# Editing a minibinder against the FAD-binding domain of UDP-N-acetylenolpyruvoylglucosamine reductase

The target, this enzyme's PCMH-type domain from Anaeromyxobacter sp., reads: RVGGPADLLCRPADGDALSALLRAVRELGVPLSVLGGGANTLVADAGVRGVVLRLPQEFPGESTDGGTLVLSAGAPISRLPARAHAHGLVGMEFLGGIPGTLGGAAAMNAGTRLGEMKDVVTRLELATPDGTGFVPASALGYAYRTCRLPPGAVIARVEVRLHAG

The 91-residue starting binder reads: MSEIEKKILIAVFKSALTQKAKELGAEEKAEEKKKKLDSIDDNEVYFLIFILKKFFGIEFDTFLDSEENKILKEIVDEKSDYIEEFLKNLQ

The two are predicted to dock like this:
Amino acid sequence: RVGGPADLLCRPADGDALSALLRAVRELGVPLSVLGGGANTLVADAGVRGVVLRLPQEFPGESTDGGTLVLSAGAPISRLPARAHAHGLVGMEFLGGIPGTLGGAAAMNAGTRLGEMKDVVTRLELATPDGTGFVPASALGYAYRTCRLPPGAVIARVEVRLHAG
Amino acid sequence: MSEIEKKILIAVFKSALTQKAKELGAEEKAEEKKKKLDSIDDNEVYFLIFILKKFFGIEFDTFLDSEENKILKEIVDEKSDYIEEFLKNLQ
């Protein structure tokens, strides 16, 4: 490896920034990956420089409405039960002990004996080179430790349905 | 800064500019500015890093040595009015 880092680390602040990045890397044909997972993008071959995304732990447009919570895909899994509890909601405790980010957990249907992501995820906001949009979990083909993300998509936010506690 | 890093920064800037221009109905202005980026010199690339972070919400972790940081500071200091005019012309 020559005199620089292997990959560029990039922090997009919002979905517009993320879509602009995805469009640029598609045009250049460089690989792109997301720290913690949650993408179906071109991955680096050995010796190929690319971009690594670090999604923010709080993404603009996070919200709550009754039992529904929309969270950044970059949110650390370890913080999710407490963030739900701050809104008076329970239902994410099954994630105890799982490392990583919400986006990775959502993409892999992460779970324990106590539950799995498909039990709570209602929609994913997917970013592509052409923009962002929410898709229902029913369209994602959730199965054991997988879901079907469209090519080129990055999970930007995750909508979950929880309950009062 | 390597040549591939420069290409990535320029491509990201062009993409962000195109996206913003569609929002503003300024696509023709954006195409003219993108052509000028094909001849940007190495010092002007550091200017793009600043603009991407400040105005497009795209932050790259670059490992600038002390000389590169000095160049960036000089560019920001010298180009303050240009930065404001550049952003004004995107509207």

The target's site combines a strand (Leu8 to Pro12), a helix (Asp16 to Leu28) and loop residues including Val30, Arg49 and Gly50. The binder lays its first helix across this surface and pairs a short strand with the target's.

All structures and binding effects here are computed, not measured. Each candidate is compared with the parent sequence, the best design up to that point.

## A16G, E59D, F60L and D61T

What happens when the binder's Ala16, which grazes target Ala20, changes along with Glu59 and Asp61, both salt-bridged to target Arg11, and Phe60, which rests on target Leu8 and Cys10?

The candidate is a far poorer predicted binder. Asp59 keeps its bridge, but Leu60 loses Leu8, and Thr61 gives up both Arg11 and a backbone hydrogen bond to target Leu9. The strand pairing probably loosens.

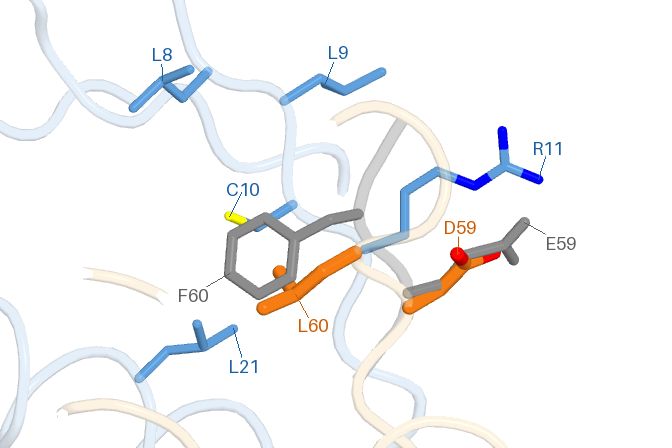
E59D and F60L near target Leu8, Cys10 and Arg11, with old side chains gray, new ones orange and target residues blue. Each close-up shows one of several predicted models, with close polar atoms joined by dashes; some don't hold up in repeat predictions, and the text doesn't count them.

## E5D, V12A and F56V

How do smaller side chains fare at binder Glu5 (touching target Leu8 and Arg49), Val12 (on target Leu21 and Ala24) and Phe56 (grazing target Ala17)?

The set is computed to be unfavorable. Asp5 still pairs with Arg49 but leaves Leu8, while Ala12 only brushes Ala24. Reduced nonpolar contact is a plausible cause.

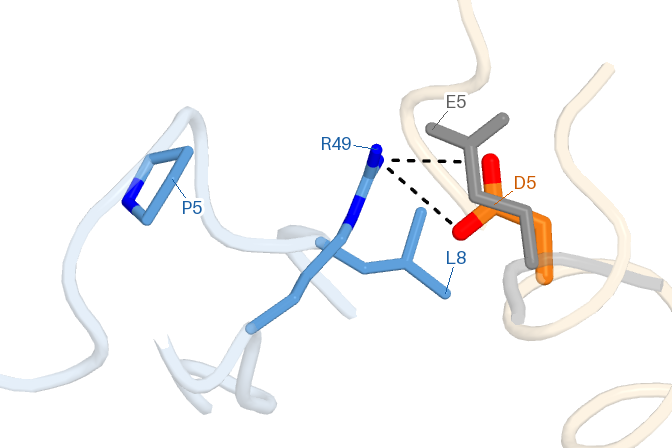
E5D beside target Leu8 and Arg49.

## E59M, F60Y and D61Y

What if methionine and tyrosines replace the three binder residues lying along target Leu8 to Arg11?

This is a much poorer predicted binder, with no reliable bound arrangement. New contacts cannot be read, though removing both acidic partners of Arg11 may contribute.

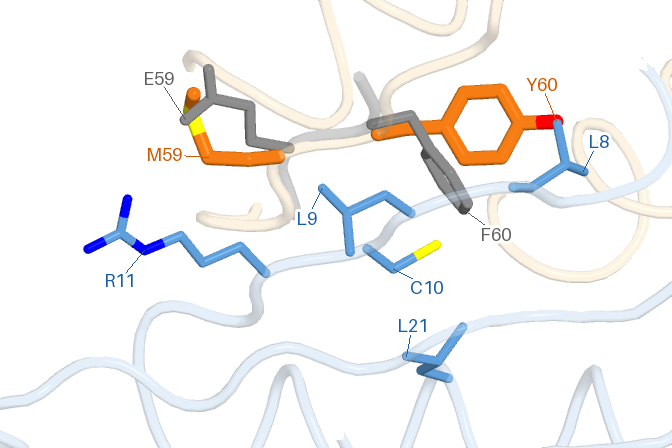
F60Y and E59M with target Leu8 to Arg11 and Leu21.

## E23D, G57D, E59Y and F63L

Binder Glu23 lies near target Asp16, Gly57 bonds to target Ala13 through the backbone, Glu59 bridges to target Arg11, and Phe63 has no steady contact. What does editing all four do?

The result is computed to be strongly unfavorable. Leu63 reaches target Leu8, but Tyr59 forfeits the bridge, Asp57 approaches target Asp14, and Asp23 stays near Asp16. Lost attraction and added repulsion could explain it.

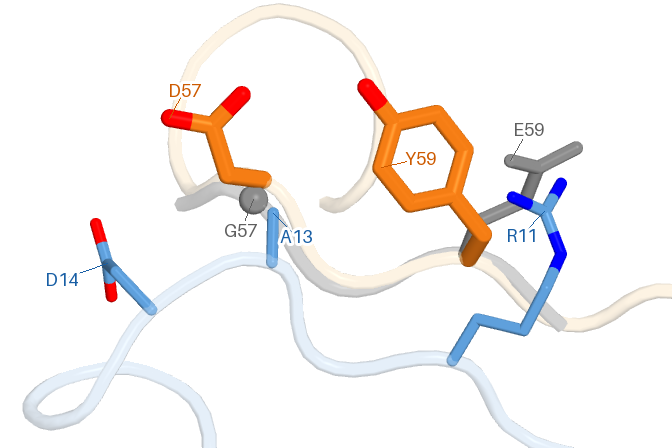
G57D and E59Y near target Arg11, Ala13 and Asp14.

## T62V

What comes of valine at binder Thr62, a loop residue without a steady target contact?

The edit is computed to be favorable and enters the parent sequence. Val62 settles against target Leu8. Valine has threonine's shape with a methyl in place of the hydroxyl, which likely suits this nonpolar neighbor.

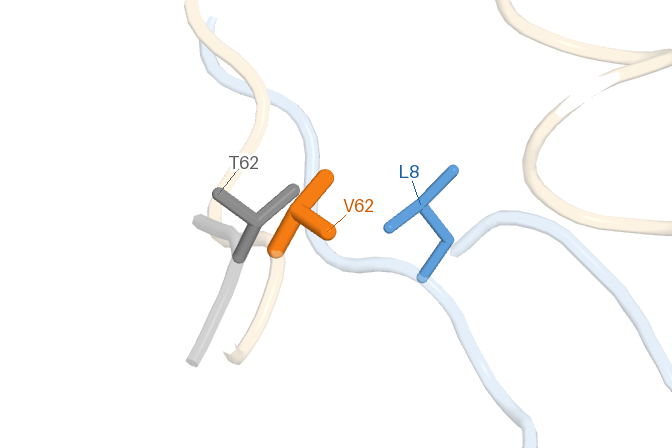
T62V beside target Leu8.

## A11S, F56P, E59N and D61P

How does the binder respond to edits at Ala11 (on target Leu28), Phe56 (grazing target Ala17), and Glu59 and Asp61 (bonded to the target's strand)?

It becomes a far poorer predicted binder, and its placement is uncertain. Both charges facing target Arg11 disappear, and prolines, which lack a backbone NH, may disturb the strand and the preceding helix.

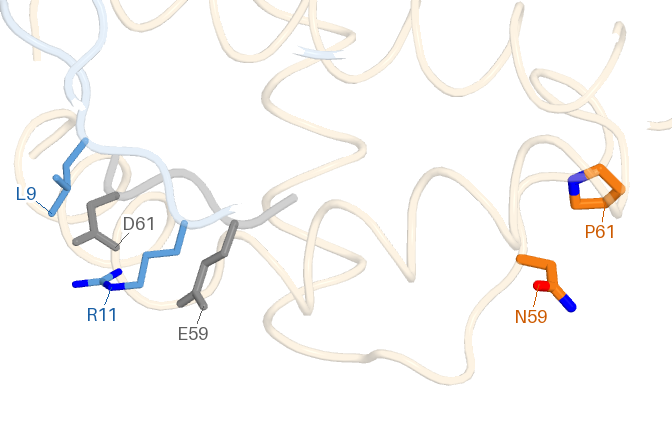
E59N and D61P, overlaid on the parent sequence's pose, near target Leu9 and Arg11.

## I4Y, A16G and D61P

Binder Ile4 skims target Val30 and Arg49, Ala16 skims target Ala20, and Asp61 holds target Leu9 and Arg11. What follows from replacing them?

Together the edits are computed to be very unfavorable. Tyr4 gains a hydrogen bond to Arg49's backbone, but Pro61 loses both the backbone bond to Leu9 and the salt bridge. Those losses, and a helix-loosening glycine, may outweigh the gain.

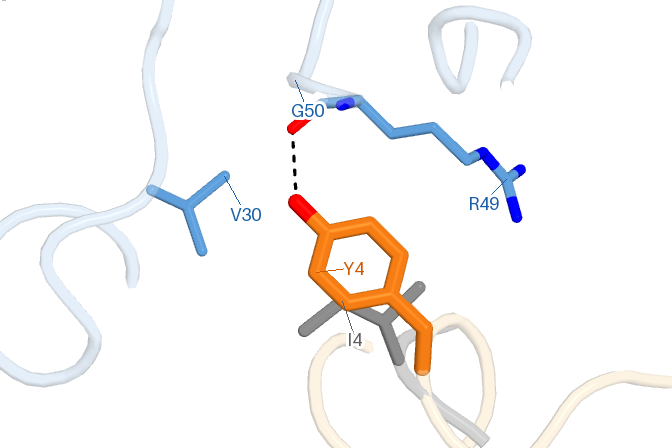
I4Y near target Val30, Arg49 and Gly50.

## I4F, V12T, T18S and A21G

What about editing binder Ile4, lightly touching target Val30 and Arg49, and Val12, on target Leu21 and Ala24, along with noncontacting Thr18 and Ala21?

This candidate is a better predicted binder, and all four edits carry forward. Phe4 covers target Val30, Arg49 and Gly50, while Thr12 keeps Leu21. Binder Ile8 also gains Val30, and Phe60 gains Leu21. The ring's broader packing is a likely contributor, though no edit is tested alone here.

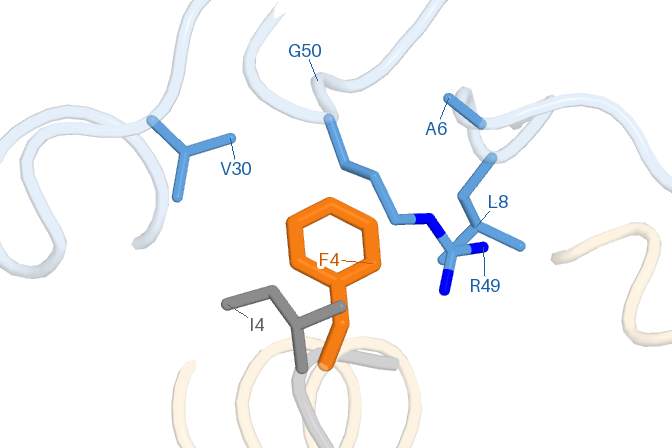
I4F near target Leu8, Val30, Arg49 and Gly50.

## S2D, K33Y and I75L

Binder Ser2 hydrogen-bonds to target Arg49, whereas Lys33 and Ile75 have no steady target contact. How does this trio of edits fare?

It is computed to be favorable and becomes part of the parent sequence. Asp2 forms a salt bridge with Arg49, a plausible source of the gain. Tyr33 and Leu75 stay off the target but could act through the fold.

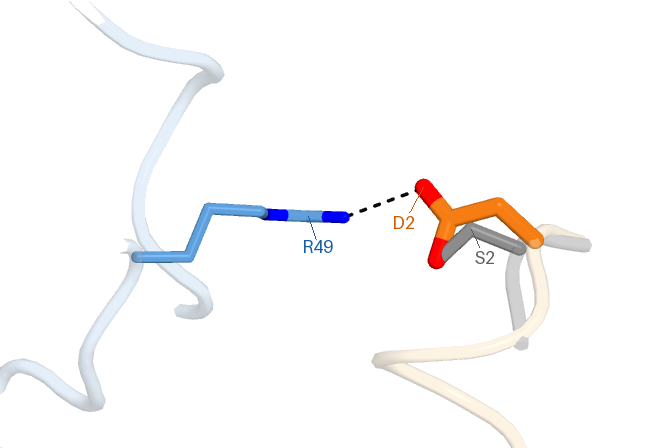
S2D beside target Arg49.

## F4Y, K7E, E23L and F60T

What results from editing binder Phe4 (on target Val30, Arg49 and Gly50), Lys7 (on target Leu28), noncontacting Glu23, and Phe60 (on target Leu8, Cys10 and Leu21)?

A much poorer predicted binder results. Tyr4 bonds to Gly50's backbone but leaves Val30, Glu7 hardly reaches Leu28, Leu23 brushes target Asp16, and Thr60 retains only Cys10. Binder Ser15 and Gln19 also release target Arg23. Thinner hydrophobic packing probably matters.

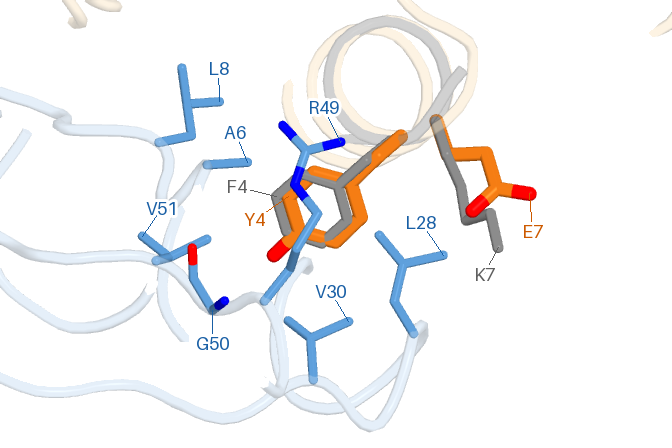
F4Y and K7E near target Leu28, Val30, Arg49 and Gly50.

## F4R

What does arginine alone do in place of binder Phe4, which covers target Val30, Arg49 and Gly50?

The edit is computed to be unfavorable. Arg4 bonds to Arg49's backbone but loses Val30 and Gly50, and binder Asp2 loses its bridge. A positive, flexible chain seems ill suited beside another arginine.

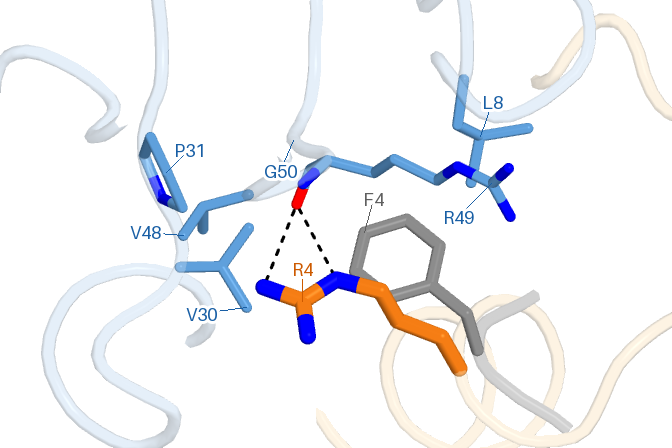
F4R near target Val30, Arg49 and Gly50.

## F4V

And what if valine replaces that ring, which spans target Val30, Arg49 and Gly50?

This is a poorer predicted binder. Val4 reaches only Arg49, and binder Ile8 slips off Val30, although Glu5 gains a bridge to Arg49. Being nonpolar is apparently insufficient without size.

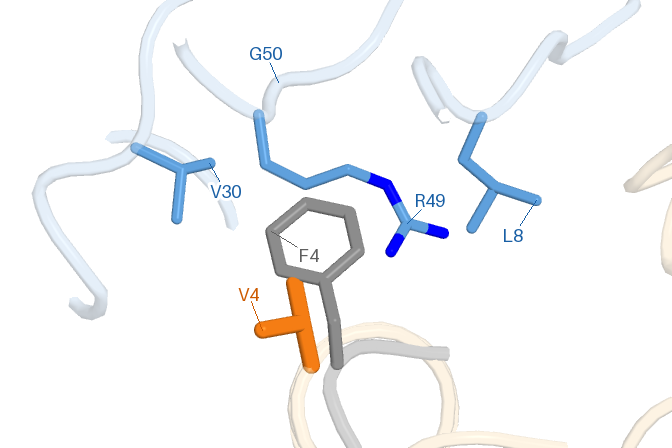
F4V near target Val30, Arg49 and Gly50.

## S18V, L37G and I40K

Binder Ser18, Leu37 and Ile40 make no steady target contact. What is the effect of changing them?

The combination is computed to be highly unfavorable. The new residues also stay off the target, yet binder Glu59 loses its bridge to target Arg11. Direct contacts explain little; removing two hydrophobic side chains may destabilize the binder's fold.

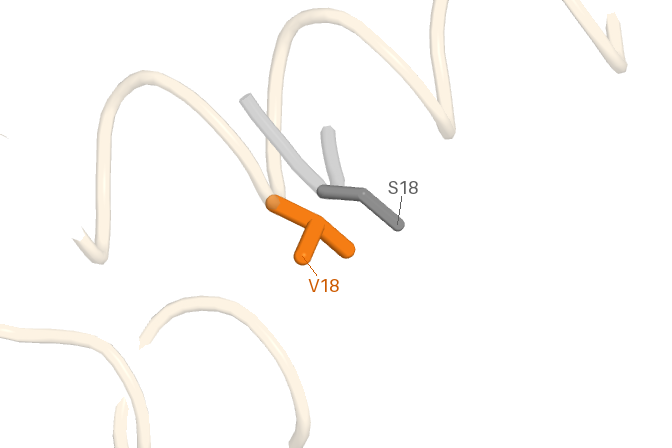
S18V, with no target residue close enough to draw.

## D2R, F4I, T12I and Q19K

What happens on replacing binder Asp2 (bridged to target Arg49), Phe4 (on the adjacent target loops), Thr12 (now grazing target Leu21 and Ala24) and Gln19 (hydrogen-bonded to target Asp16 and Arg23)?

The candidate is a far poorer predicted binder. Ile12 packs more closely and Lys19 pairs with Asp16, but Arg2 loses the bridge, Ile4 loses steady contact, and the bonds to Arg23 vanish. The losses at both ends of the contact helix likely dominate.

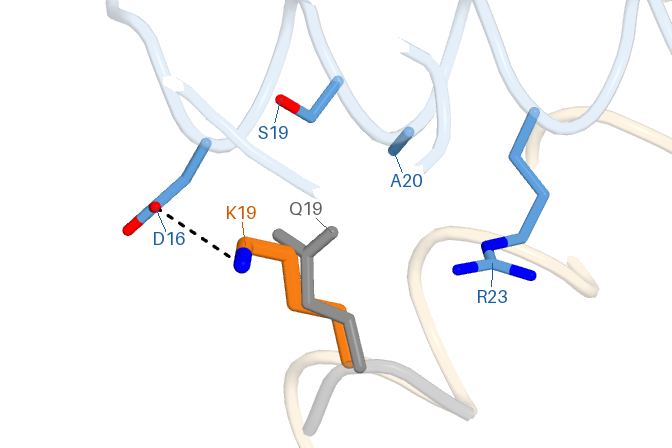
Q19K near target Asp16 and Arg23.

## Q19E, E59L and V62R

Binder Gln19 bonds to target Asp16 and Arg23, Glu59 bridges to target Arg11, and Val62 now just brushes target Leu8. How does rearranging the charges work out?

It is computed to be strongly unfavorable. Glu19 pairs with Arg23 but sits near negative Asp16. Leu59 keeps the backbone bond without the bridge, and Arg62 lies against nonpolar Leu8. Any of these mismatches could contribute.

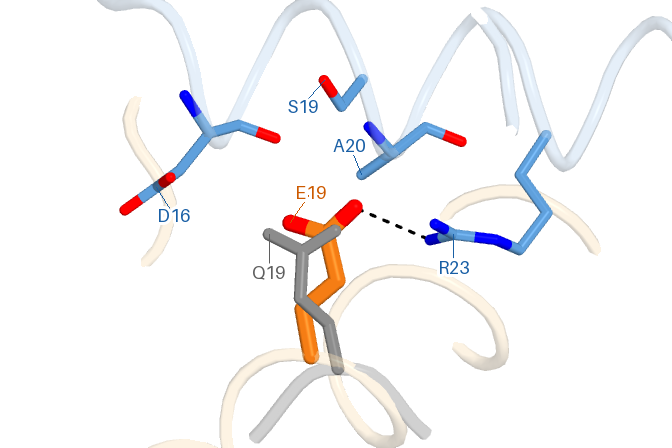
Q19E near target Asp16, Ala20 and Arg23.

## F4W

How does tryptophan compare with binder Phe4 on target Val30, Arg49 and Gly50?

Predicted binding is essentially unchanged, so the parent sequence keeps Phe4. Trp4 holds Arg49 and Gly50 and trades Val30 for target Leu8. Either ring appears to cover enough surface.

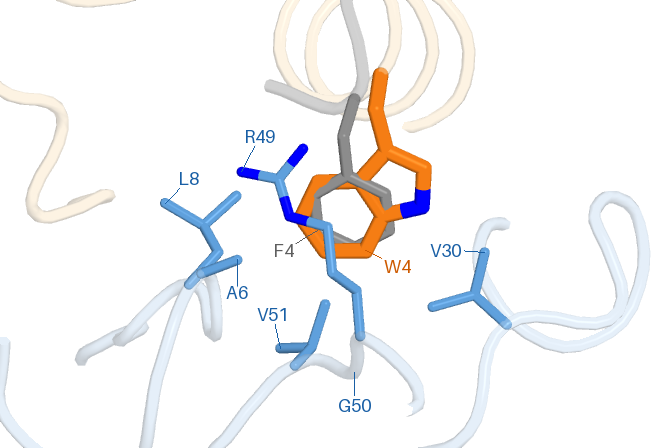
F4W near target Leu8, Val30, Arg49 and Gly50.

## E5Q, I8H, E59I and V62I

What comes of editing binder Glu5 and Val62 (both by target Leu8), Ile8 (on target Leu8, Val30 and Val51) and Glu59 (bridged to target Arg11)?

The edits give a much poorer predicted binder. Ile62 packs against Leu8, but Gln5 only grazes it, His8 brings polarity into a hydrophobic patch, and Ile59 cannot form the bridge. The last two seem the likeliest costs.

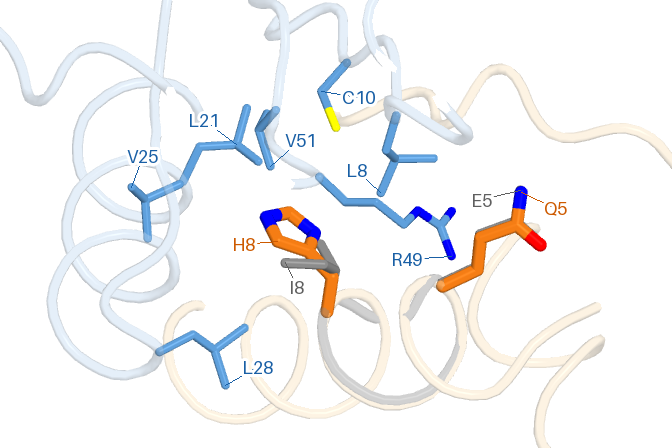
I8H and E5Q near target Leu8, Leu28, Arg49 and Val51.

## The resulting design

The best design carries S2D, I4F, V12T, T18S, A21G, K33Y, T62V and I75L. It is a far better predicted binder than the start, with a confidently modelled interface.

Its sequence is: MDEFEKKILIATFKSALSQKGKELGAEEKAEEYKKKLDSIDDNEVYFLIFILKKFFGIEFDVFLDSEENKILKELVDEKSDYIEEFLKNLQ

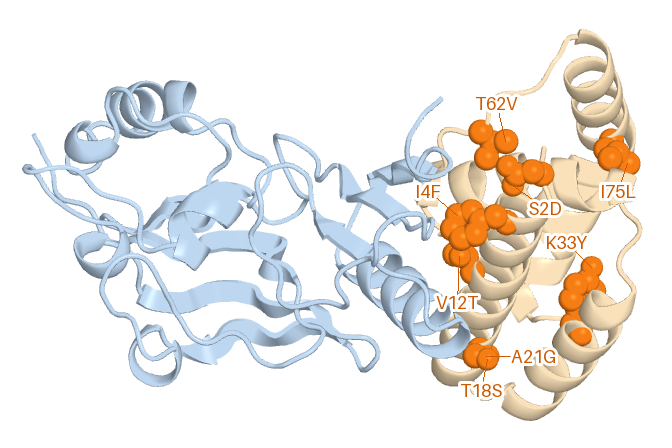
The final complex, with the target pale blue, the binder pale orange and side chains that differ from the start as orange spheres.

## What does this target want from a binder?

The predictions favor a large aromatic ring, phenylalanine or tryptophan, at binder position 4, over target Arg49 and Gly50. Tyrosine appears only alongside other edits, so its merit is unresolved. Hydrophobic Ile8, Phe60 and Val62 suit the patch around target Leu8, while Lys7 and Ala11 rest on target Leu28.

The favored design pairs its backbone with the target's at binder positions 57, 59 and 61. It offers acids to the target's arginines, Asp2 to Arg49 and Glu59 to Arg11, and neutral hydrogen bonders, Ser15 and Gln19, to target Arg23.

The predictions argue against valine or arginine at binder position 4. With less certainty, because the edits come in groups, they also discourage removing the acids at 59 and 61, shrinking Phe60, placing proline around the strand, putting acids near target Asp14 or Asp16, and stripping hydrophobic residues from the binder's body.